Nanobody design against PTS sugar transporter subunit IIA

A loop phenylalanine marked the binding site on the target, PTS sugar transporter subunit IIA from Amygdalobacter indicium. The binder was a 117-residue nanobody, numbered sequentially rather than by an antibody scheme. All structures and outcomes here were computed, and no affinity was measured.

Target sequence: MFKNLLSSLLGKDGEAAQVVLCAPVDGQFVALKDVADPVFSGEMLGKGVAVEPSGDTLVAPAGGKVTQVFPTKHALTMQVKDAELLLHIGIDTVKLQGEGFTALVKTGDQVTKGTPLIKFDKAVLQEHKHPATVMMVICNHNEFKHFEVKDAAQVTAGDTEMVVLRK

Starting nanobody: DVQLVESGGGVVQPGGSLRLSCVASGYKFFLLAFGWYRQAPGKEREKVAHIAYAREIEYADSAKGRFTISRDESKNTVYLQMNSLRPEDTAAYYCRAERIFSPEDYWGQGTLVTVSS

Co-folded model of the target and the binder:
Amino acid sequence: MFKNLLSSLLGKDGEAAQVVLCAPVDGQFVALKDVADPVFSGEMLGKGVAVEPSGDTLVAPAGGKVTQVFPTKHALTMQVKDAELLLHIGIDTVKLQGEGFTALVKTGDQVTKGTPLIKFDKAVLQEHKHPATVMMVICNHNEFKHFEVKDAAQVTAGDTEMVVLRK
Amino acid sequence: DVQLVESGGGVVQPGGSLRLSCVASGYKFFLLAFGWYRQAPGKEREKVAHIAYAREIEYADSAKGRFTISRDESKNTVYLQMNSLRPEDTAAYYCRAERIFSPEDYWGQGTLVTVSS
């Protein structure tokens, strides 16, 4: 009786504490340390990954709650189980003051993996000389004992697993 | 938890200026939004200014054009520059922080501003 409960806790309940984050946009994997912005590459906001986008739509990397869509719509935050995520499109793109970004969700929305969140116009970013690199940062990564990056060279939005977290 | 320490209050003549500071610790500063609130004797606490995570700034009508809120990531500090001060600005001023991922808010102990001749 008691052993069956312990076996369940050790074998399967780890999935309840596990967070799997898929690619937030189609593109090419970029290690966070290689992002051309030291705030991200220095992990000042947390550990994570990046994608050089071939697509133009940021999607939910897992089911969760959109906790804030930034007023400039270049970034948003999500709560995915215990994980606190920042999804940030491009470098210094707050300076565009919303030009080139269309929010497809609002603060407080519950979403599922792959739900479109923000559409972005890479031509606008290029015109203003902003790299379009998309960063996915786990701001409370310290609360997780296991942090794994899966470095597939090419990633598909909402499908390719990129980060696995376990307590 | 988030800890907030205000400073910079004092006594100033009408038309004068003061700069309030709020030093934040205990959480990643970038992930905090801040507000300045004030409470005059016998009145309810009211918002003066707010600065969000992505530099969105909001002012109460009574503060517009006279007060400036700002944040310095390198010093983990939020400022309220108050110019053209009036006697009706006399109040205890409080710093408020909120975490981006939580409904929980945090308050400092306050700093007193007195505008009088």

Initially, the binder's CDR1 lay against the target's Leu45 and Cys139, CDR2 against Gln68, Phe70 and Pro71, and CDR3 across strands carrying Thr77 and Glu84. Each mutant was made from, and compared with, the best design so far, called the reference.

The first mutant was Phe101Tyr in CDR3, where phenylalanine had packed on the target's Thr67, Thr77, Met78, Glu84, Leu85 and Cys139. It was predicted to underperform the reference. No reliable pose emerged, so the added hydroxyl was apparently hard to accommodate in this version of the binder.

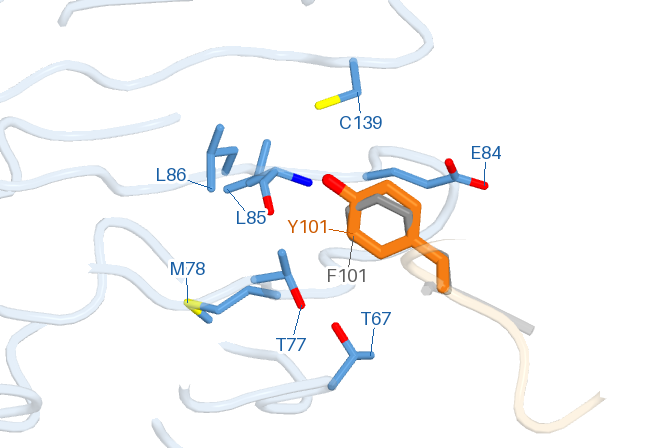
Phe101Tyr near the target's Thr77, Glu84 and Cys139, with the old side chain gray, the new one orange and target residues blue. Only one of the repeated predictions is pictured each time, with dashes for its possible hydrogen bonds; a bond that most other predictions lack is treated as absent in the text.

Phe101Lys exchanged the same ring for a flexible, charged chain. If tested, it should come out behind the reference. The complex could not be modelled with confidence, and lysine probably made a poor substitute for broad ring packing, despite the target's nearby Glu84.

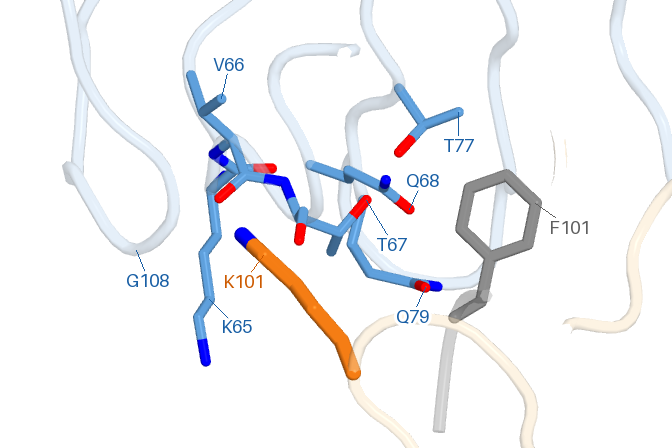
Phe101Lys laid onto the earlier pose, near the target's Thr67, Gln68 and Thr77.

Ala54Ile and Glu56Leu changed CDR2 residues that had touched the target's Phe70 and Pro71, respectively. The predicted consequence for complex formation was a gain. Leu56 stayed on Pro71, Ile54 had no steady contact, and the binder's Phe30 picked up the target's Val39 and Met44. Nonpolar side chains plausibly suited this patch, though neither could be credited alone. Both were carried forward.

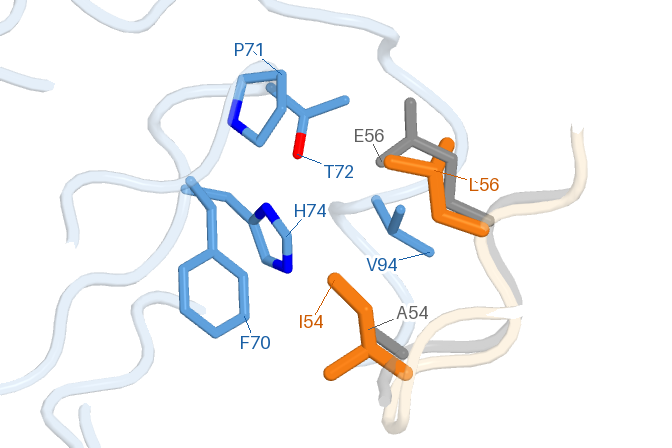
Ala54Ile and Glu56Leu near the target's Phe70 and Pro71, with the old binder laid onto the new pose.

Arg55Met replaced a CDR2 arginine that had no consistent target contact. The mutant was predicted to outperform the reference. Met55 packed on the target's Pro71, while the binder's Tyr53 left Phe70 to hydrogen-bond with Asp37 and pack on Val39 and Phe40. Trading an unpaired charge for a flexible nonpolar chain may have helped the loop settle. This became the reference.

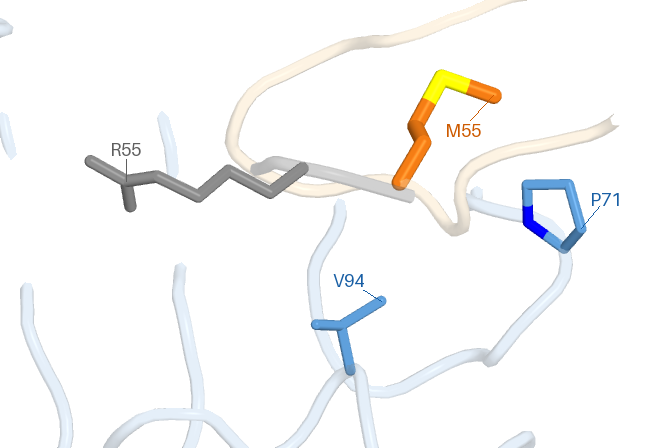
Arg55Met near the target's Pro71 and Val94, with the old binder laid onto the new pose.

Tyr53Phe and Ile54Ser came next. Tyr53 had bonded to the target's Asp37 and packed on Val39, Phe40 and Leu45; Ile54 now touched Phe70 and made a backbone hydrogen bond to His74. The pair was expected to fall behind the reference. Phe53 lay on Leu45, Phe70 and Leu86, and Ser54 kept only Phe70. The binder's Met55 and Leu56 also lost packing, suggesting that the missing hydroxyl, the smaller side chain or both had unsettled CDR2.

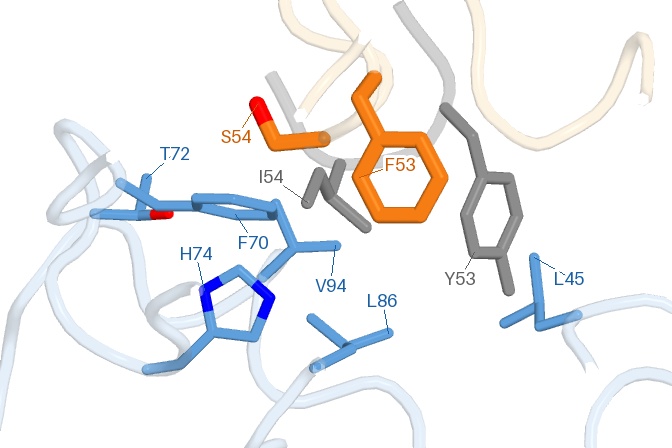
Tyr53Phe and Ile54Ser near the target's Leu45, Phe70 and His74, with the old binder laid onto the new pose.

Leu56Trp enlarged a residue that in the reference rested on the target's Thr72, Val94 and Gln97. The computed result was a large loss. Trp56 touched only Pro71, and the binder's hydrogen bonds to Asp37 and His74 disappeared. The indole was probably too bulky for leucine's place.

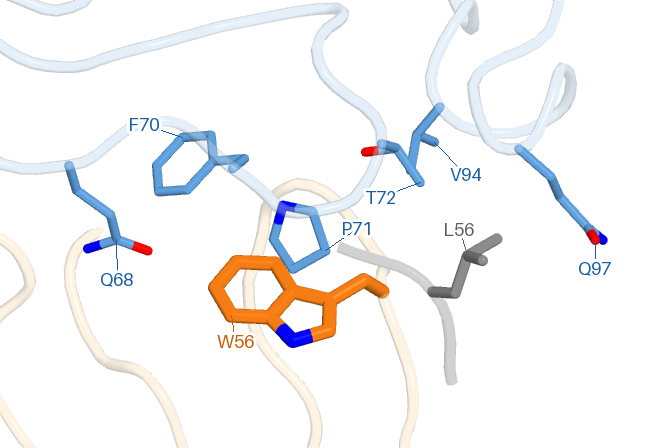
Leu56Trp near the target's Pro71, Thr72, Val94 and Gln97.

Lys28Tyr and Leu56Phe put rings in place of that leucine and of a CDR1 lysine bonded to the backbone of the target's Cys139. The mutant was predicted to underperform the reference badly. It had no dependable pose. Crowding at position 56 would fit the tryptophan result, but Tyr28 could also have contributed.

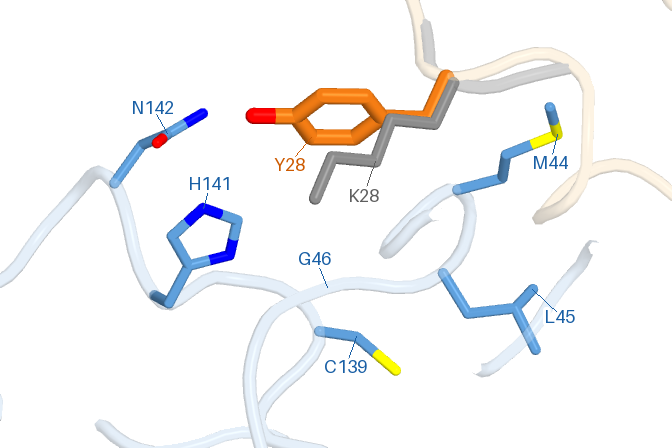
Lys28Tyr laid onto the earlier pose, near the target's Met44, Leu45 and Cys139.

Leu31Pro and Phe101Leu altered two binder residues touching the target's Cys139; Leu31 had also met Leu45, and Phe101 had met Thr77, Glu84 and Leu85. If tested, the mutant should come out far behind the reference. Its placement was uncertain. Proline may have distorted CDR1, or leucine may have covered too little of the strands.

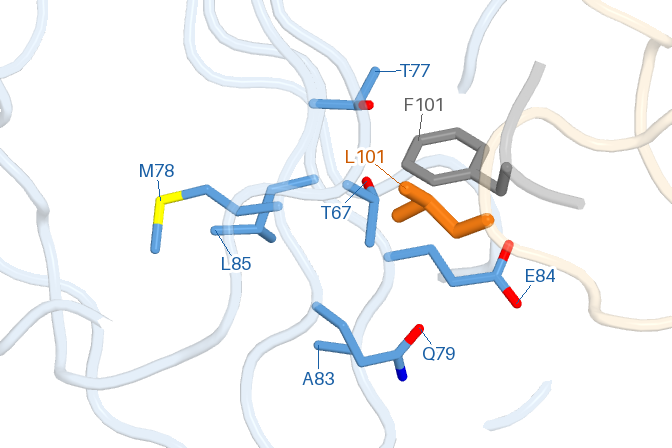
Phe101Leu near the target's Thr77, Glu84 and Leu85.

Tyr53Leu and Met55Tyr replaced the binder's partners for the target's Asp37 and Pro71, respectively. The predicted effect was a large loss. The pose shifted, with Leu53 on Phe70 and Leu86, and Tyr55 packing and hydrogen-bonding with His88. The binder's Lys28 gained a salt bridge to Glu143, but Phe30 and Leu31 lost packing. The new polar contacts apparently did not make up for the old arrangement.

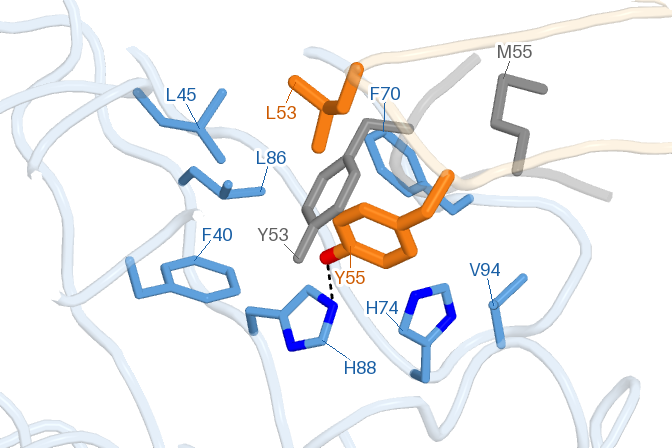
Tyr53Leu and Met55Tyr near the target's Phe70, Leu86 and His88.

Tyr53Gly and Ile54Pro changed the neighbors that had bonded to the target's Asp37 and His74. The mutant was predicted to fall far short of the reference. No convincing complex formed in the model. Glycine removes the side chain and proline removes the backbone NH, so either could have undone the loop's hold.

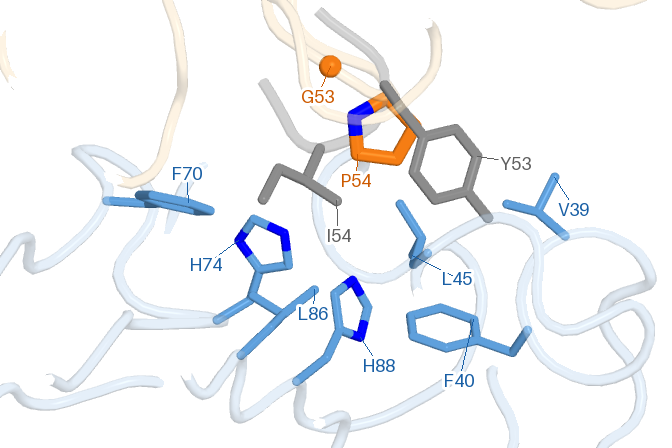
Tyr53Gly and Ile54Pro laid onto the earlier pose, near the target's Val39, Phe70 and His74.

Ile100His changed a CDR3 residue whose only steady contact was a backbone hydrogen bond to the target's Gln68. It was expected to come out far behind the reference. The pose was unresolved. A backbone contact alone did not explain this sensitivity, though isoleucine may have supported the loop's shape.

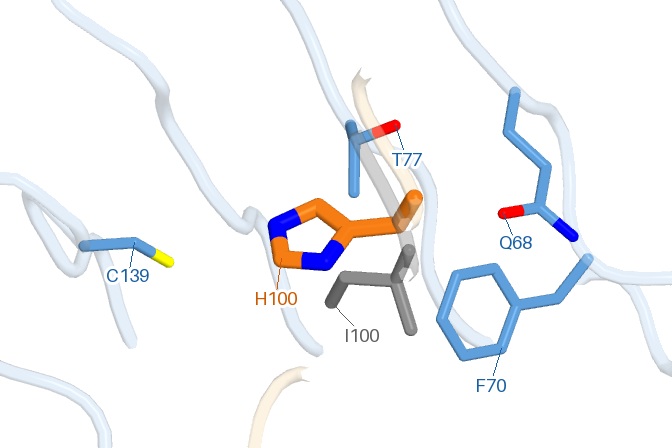
Ile100His near the target's Gln68, Phe70 and Thr77.

Ile100Thr kept that residue's branching in a smaller, more polar side chain. The computed consequence was a large loss. Thr100 packed on the target's Thr77 without the Gln68 bond, the binder's Tyr53 left Asp37 and Val39 for Phe70, and Leu31 lost Leu45. Isoleucine's nonpolar bulk seemed to help position the other loops too.

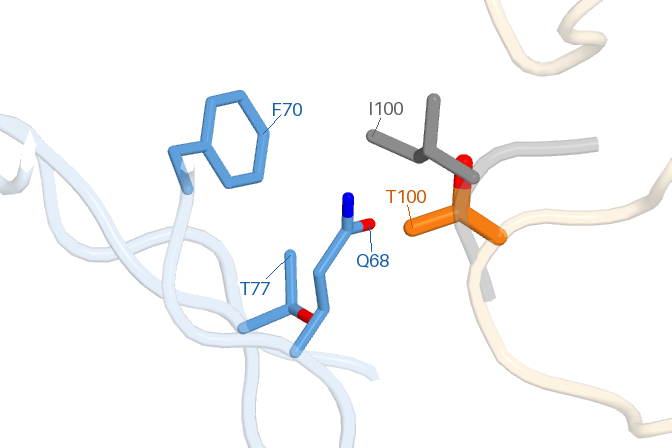
Ile100Thr near the target's Gln68, Phe70 and Thr77.

Lys28Arg and Tyr53Gly replaced the residues bonded to the target's Cys139 backbone and Asp37. The mutant was predicted to do much worse than the reference. It yielded no trustworthy pose. Arginine kept the charge, making the missing tyrosine the likelier cause, although the two were not separated.

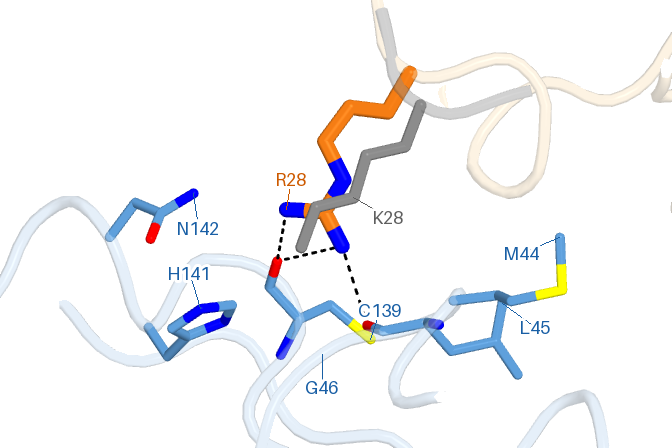
Lys28Arg near the target's Met44, Leu45 and Cys139.

Ile54Pro and Phe101Ile altered the binder's contacts with the target's Phe70 and His74 on one side and Thr77, Glu84, Leu85 and Cys139 on the other. If tested, the pair should trail the reference by a wide margin. The model could not place it reliably; a constrained CDR2 backbone and a missing CDR3 ring were both plausible causes.

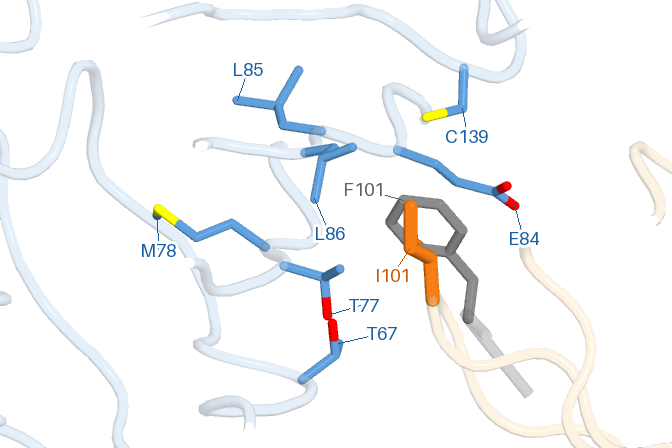
Phe101Ile near the target's Thr77, Glu84 and Cys139.

Lys28Gln and Phe101Tyr changed two residues that had met the target's Cys139, by a hydrogen bond to its backbone and by packing, respectively. The predicted consequence was a gain. Gln28 packed on the target's Met44 and bonded to its backbone, while Tyr101 lay on Thr77, Glu84 and Cys139. The binder's Phe30 and Tyr53 shed some packing. Tyrosine had fared worse in the starting design, so its effect probably depended on Gln28 or the revised CDR2. Both replacements entered the reference.

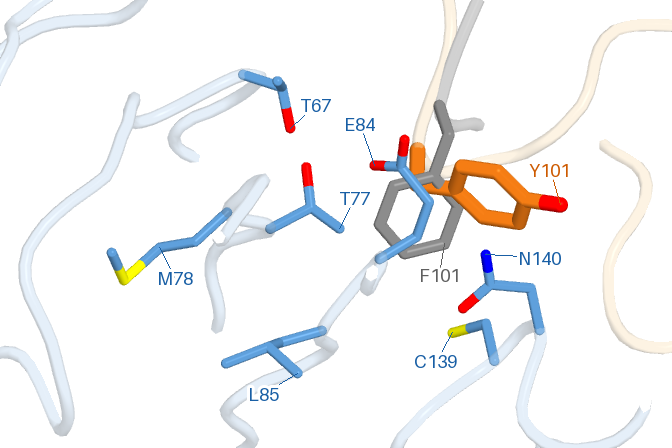
Phe101Tyr near the target's Thr77, Glu84 and Cys139.

Met55Leu changed a residue that now packed on the target's Phe70. It was predicted to underperform the reference. Leu55 touched Phe70 too, so the contacts did not explain the difference; methionine's unbranched chain may simply have fitted better.

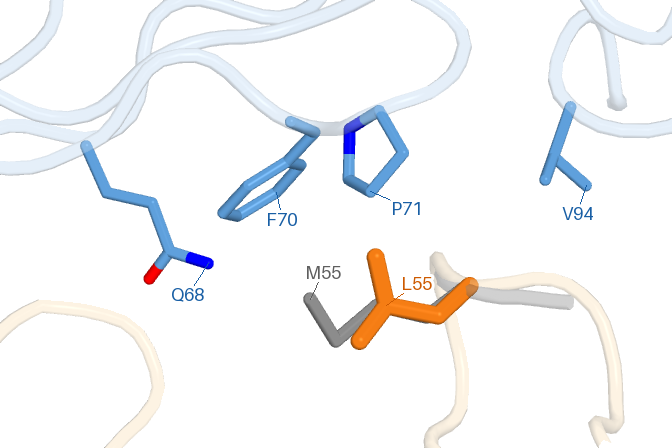
Met55Leu near the target's Phe70 and Pro71.

Leu56Val and Tyr101Phe trimmed residues lying on the target's Thr72, Val94 and Gln97 and on Thr77, Glu84 and Cys139, respectively. The mutant was expected to land far behind the reference. In a shifted pose, Val56 kept only Val94, Phe101 added Leu85, and the binder's Tyr53 lost its Asp37 bond. Valine may have been too short, though the missing hydroxyl at 101 could also have mattered.

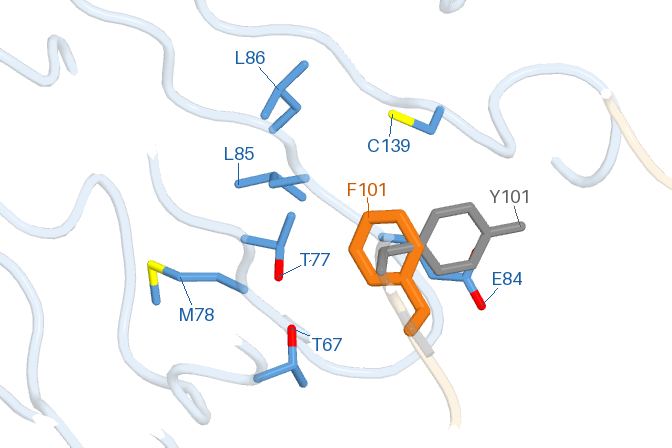
Tyr101Phe near the target's Thr77, Glu84, Leu85 and Cys139.

Met55Gly and Leu56Glu replaced the side chains on the target's Phe70 and on Thr72, Val94 and Gln97. The computed effect was a large loss. No credible pose remained, probably because nonpolar packing had given way to a gap and a charge.

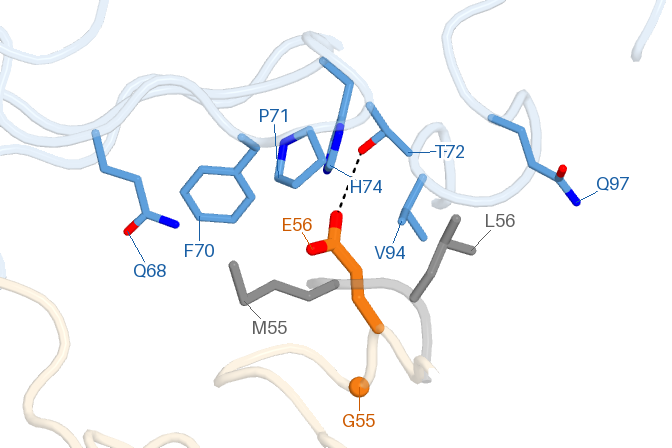
Met55Gly and Leu56Glu near the target's Phe70, Thr72, Val94 and Gln97.

The best design carried Lys28Gln, Ala54Ile, Arg55Met, Glu56Leu and Phe101Tyr. It was predicted to be far better than the starting nanobody, with moderate confidence in the modelled interface.

Final nanobody: DVQLVESGGGVVQPGGSLRLSCVASGYQFFLLAFGWYRQAPGKEREKVAHIAYIMLIEYADSAKGRFTISRDESKNTVYLQMNSLRPEDTAAYYCRAERIYSPEDYWGQGTLVTVSS

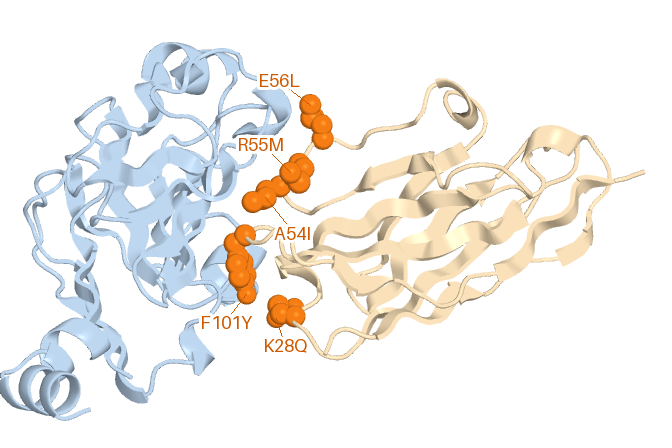
The final complex, with the target pale blue, the binder pale orange and side chains differing from the start as orange spheres.

The predictions favored a nonpolar CDR2 around the target's Phe70: Ile54 on Phe70, Leu86 and His88 with its backbone bonded to His74, flexible Met55 on Phe70, and medium-sized Leu56 on Thr72, Val94 and Gln97. Beside them, they favored Tyr53, whose ring met Val39 and which hydrogen-bonded to Asp37. In CDR1, the preferred design placed neutral, polar Gln28 at the target's Met44, with nonpolar Phe30 and Leu31 covering Val39, Met44, Leu45 and Cys139. In CDR3, the predictions favored Ile100 and an aromatic ring at 101 over the target's Thr77, Glu84 and Cys139, with tyrosine succeeding only alongside other replacements.

They disfavored tryptophan at binder position 56, leucine at 55, histidine or threonine at 100 and lysine at 101. Mutants that removed Tyr53, put proline or glycine into the contact loops, or placed a smaller or charged residue at 56 also did worse in the predictions, although those changes were only examined in pairs.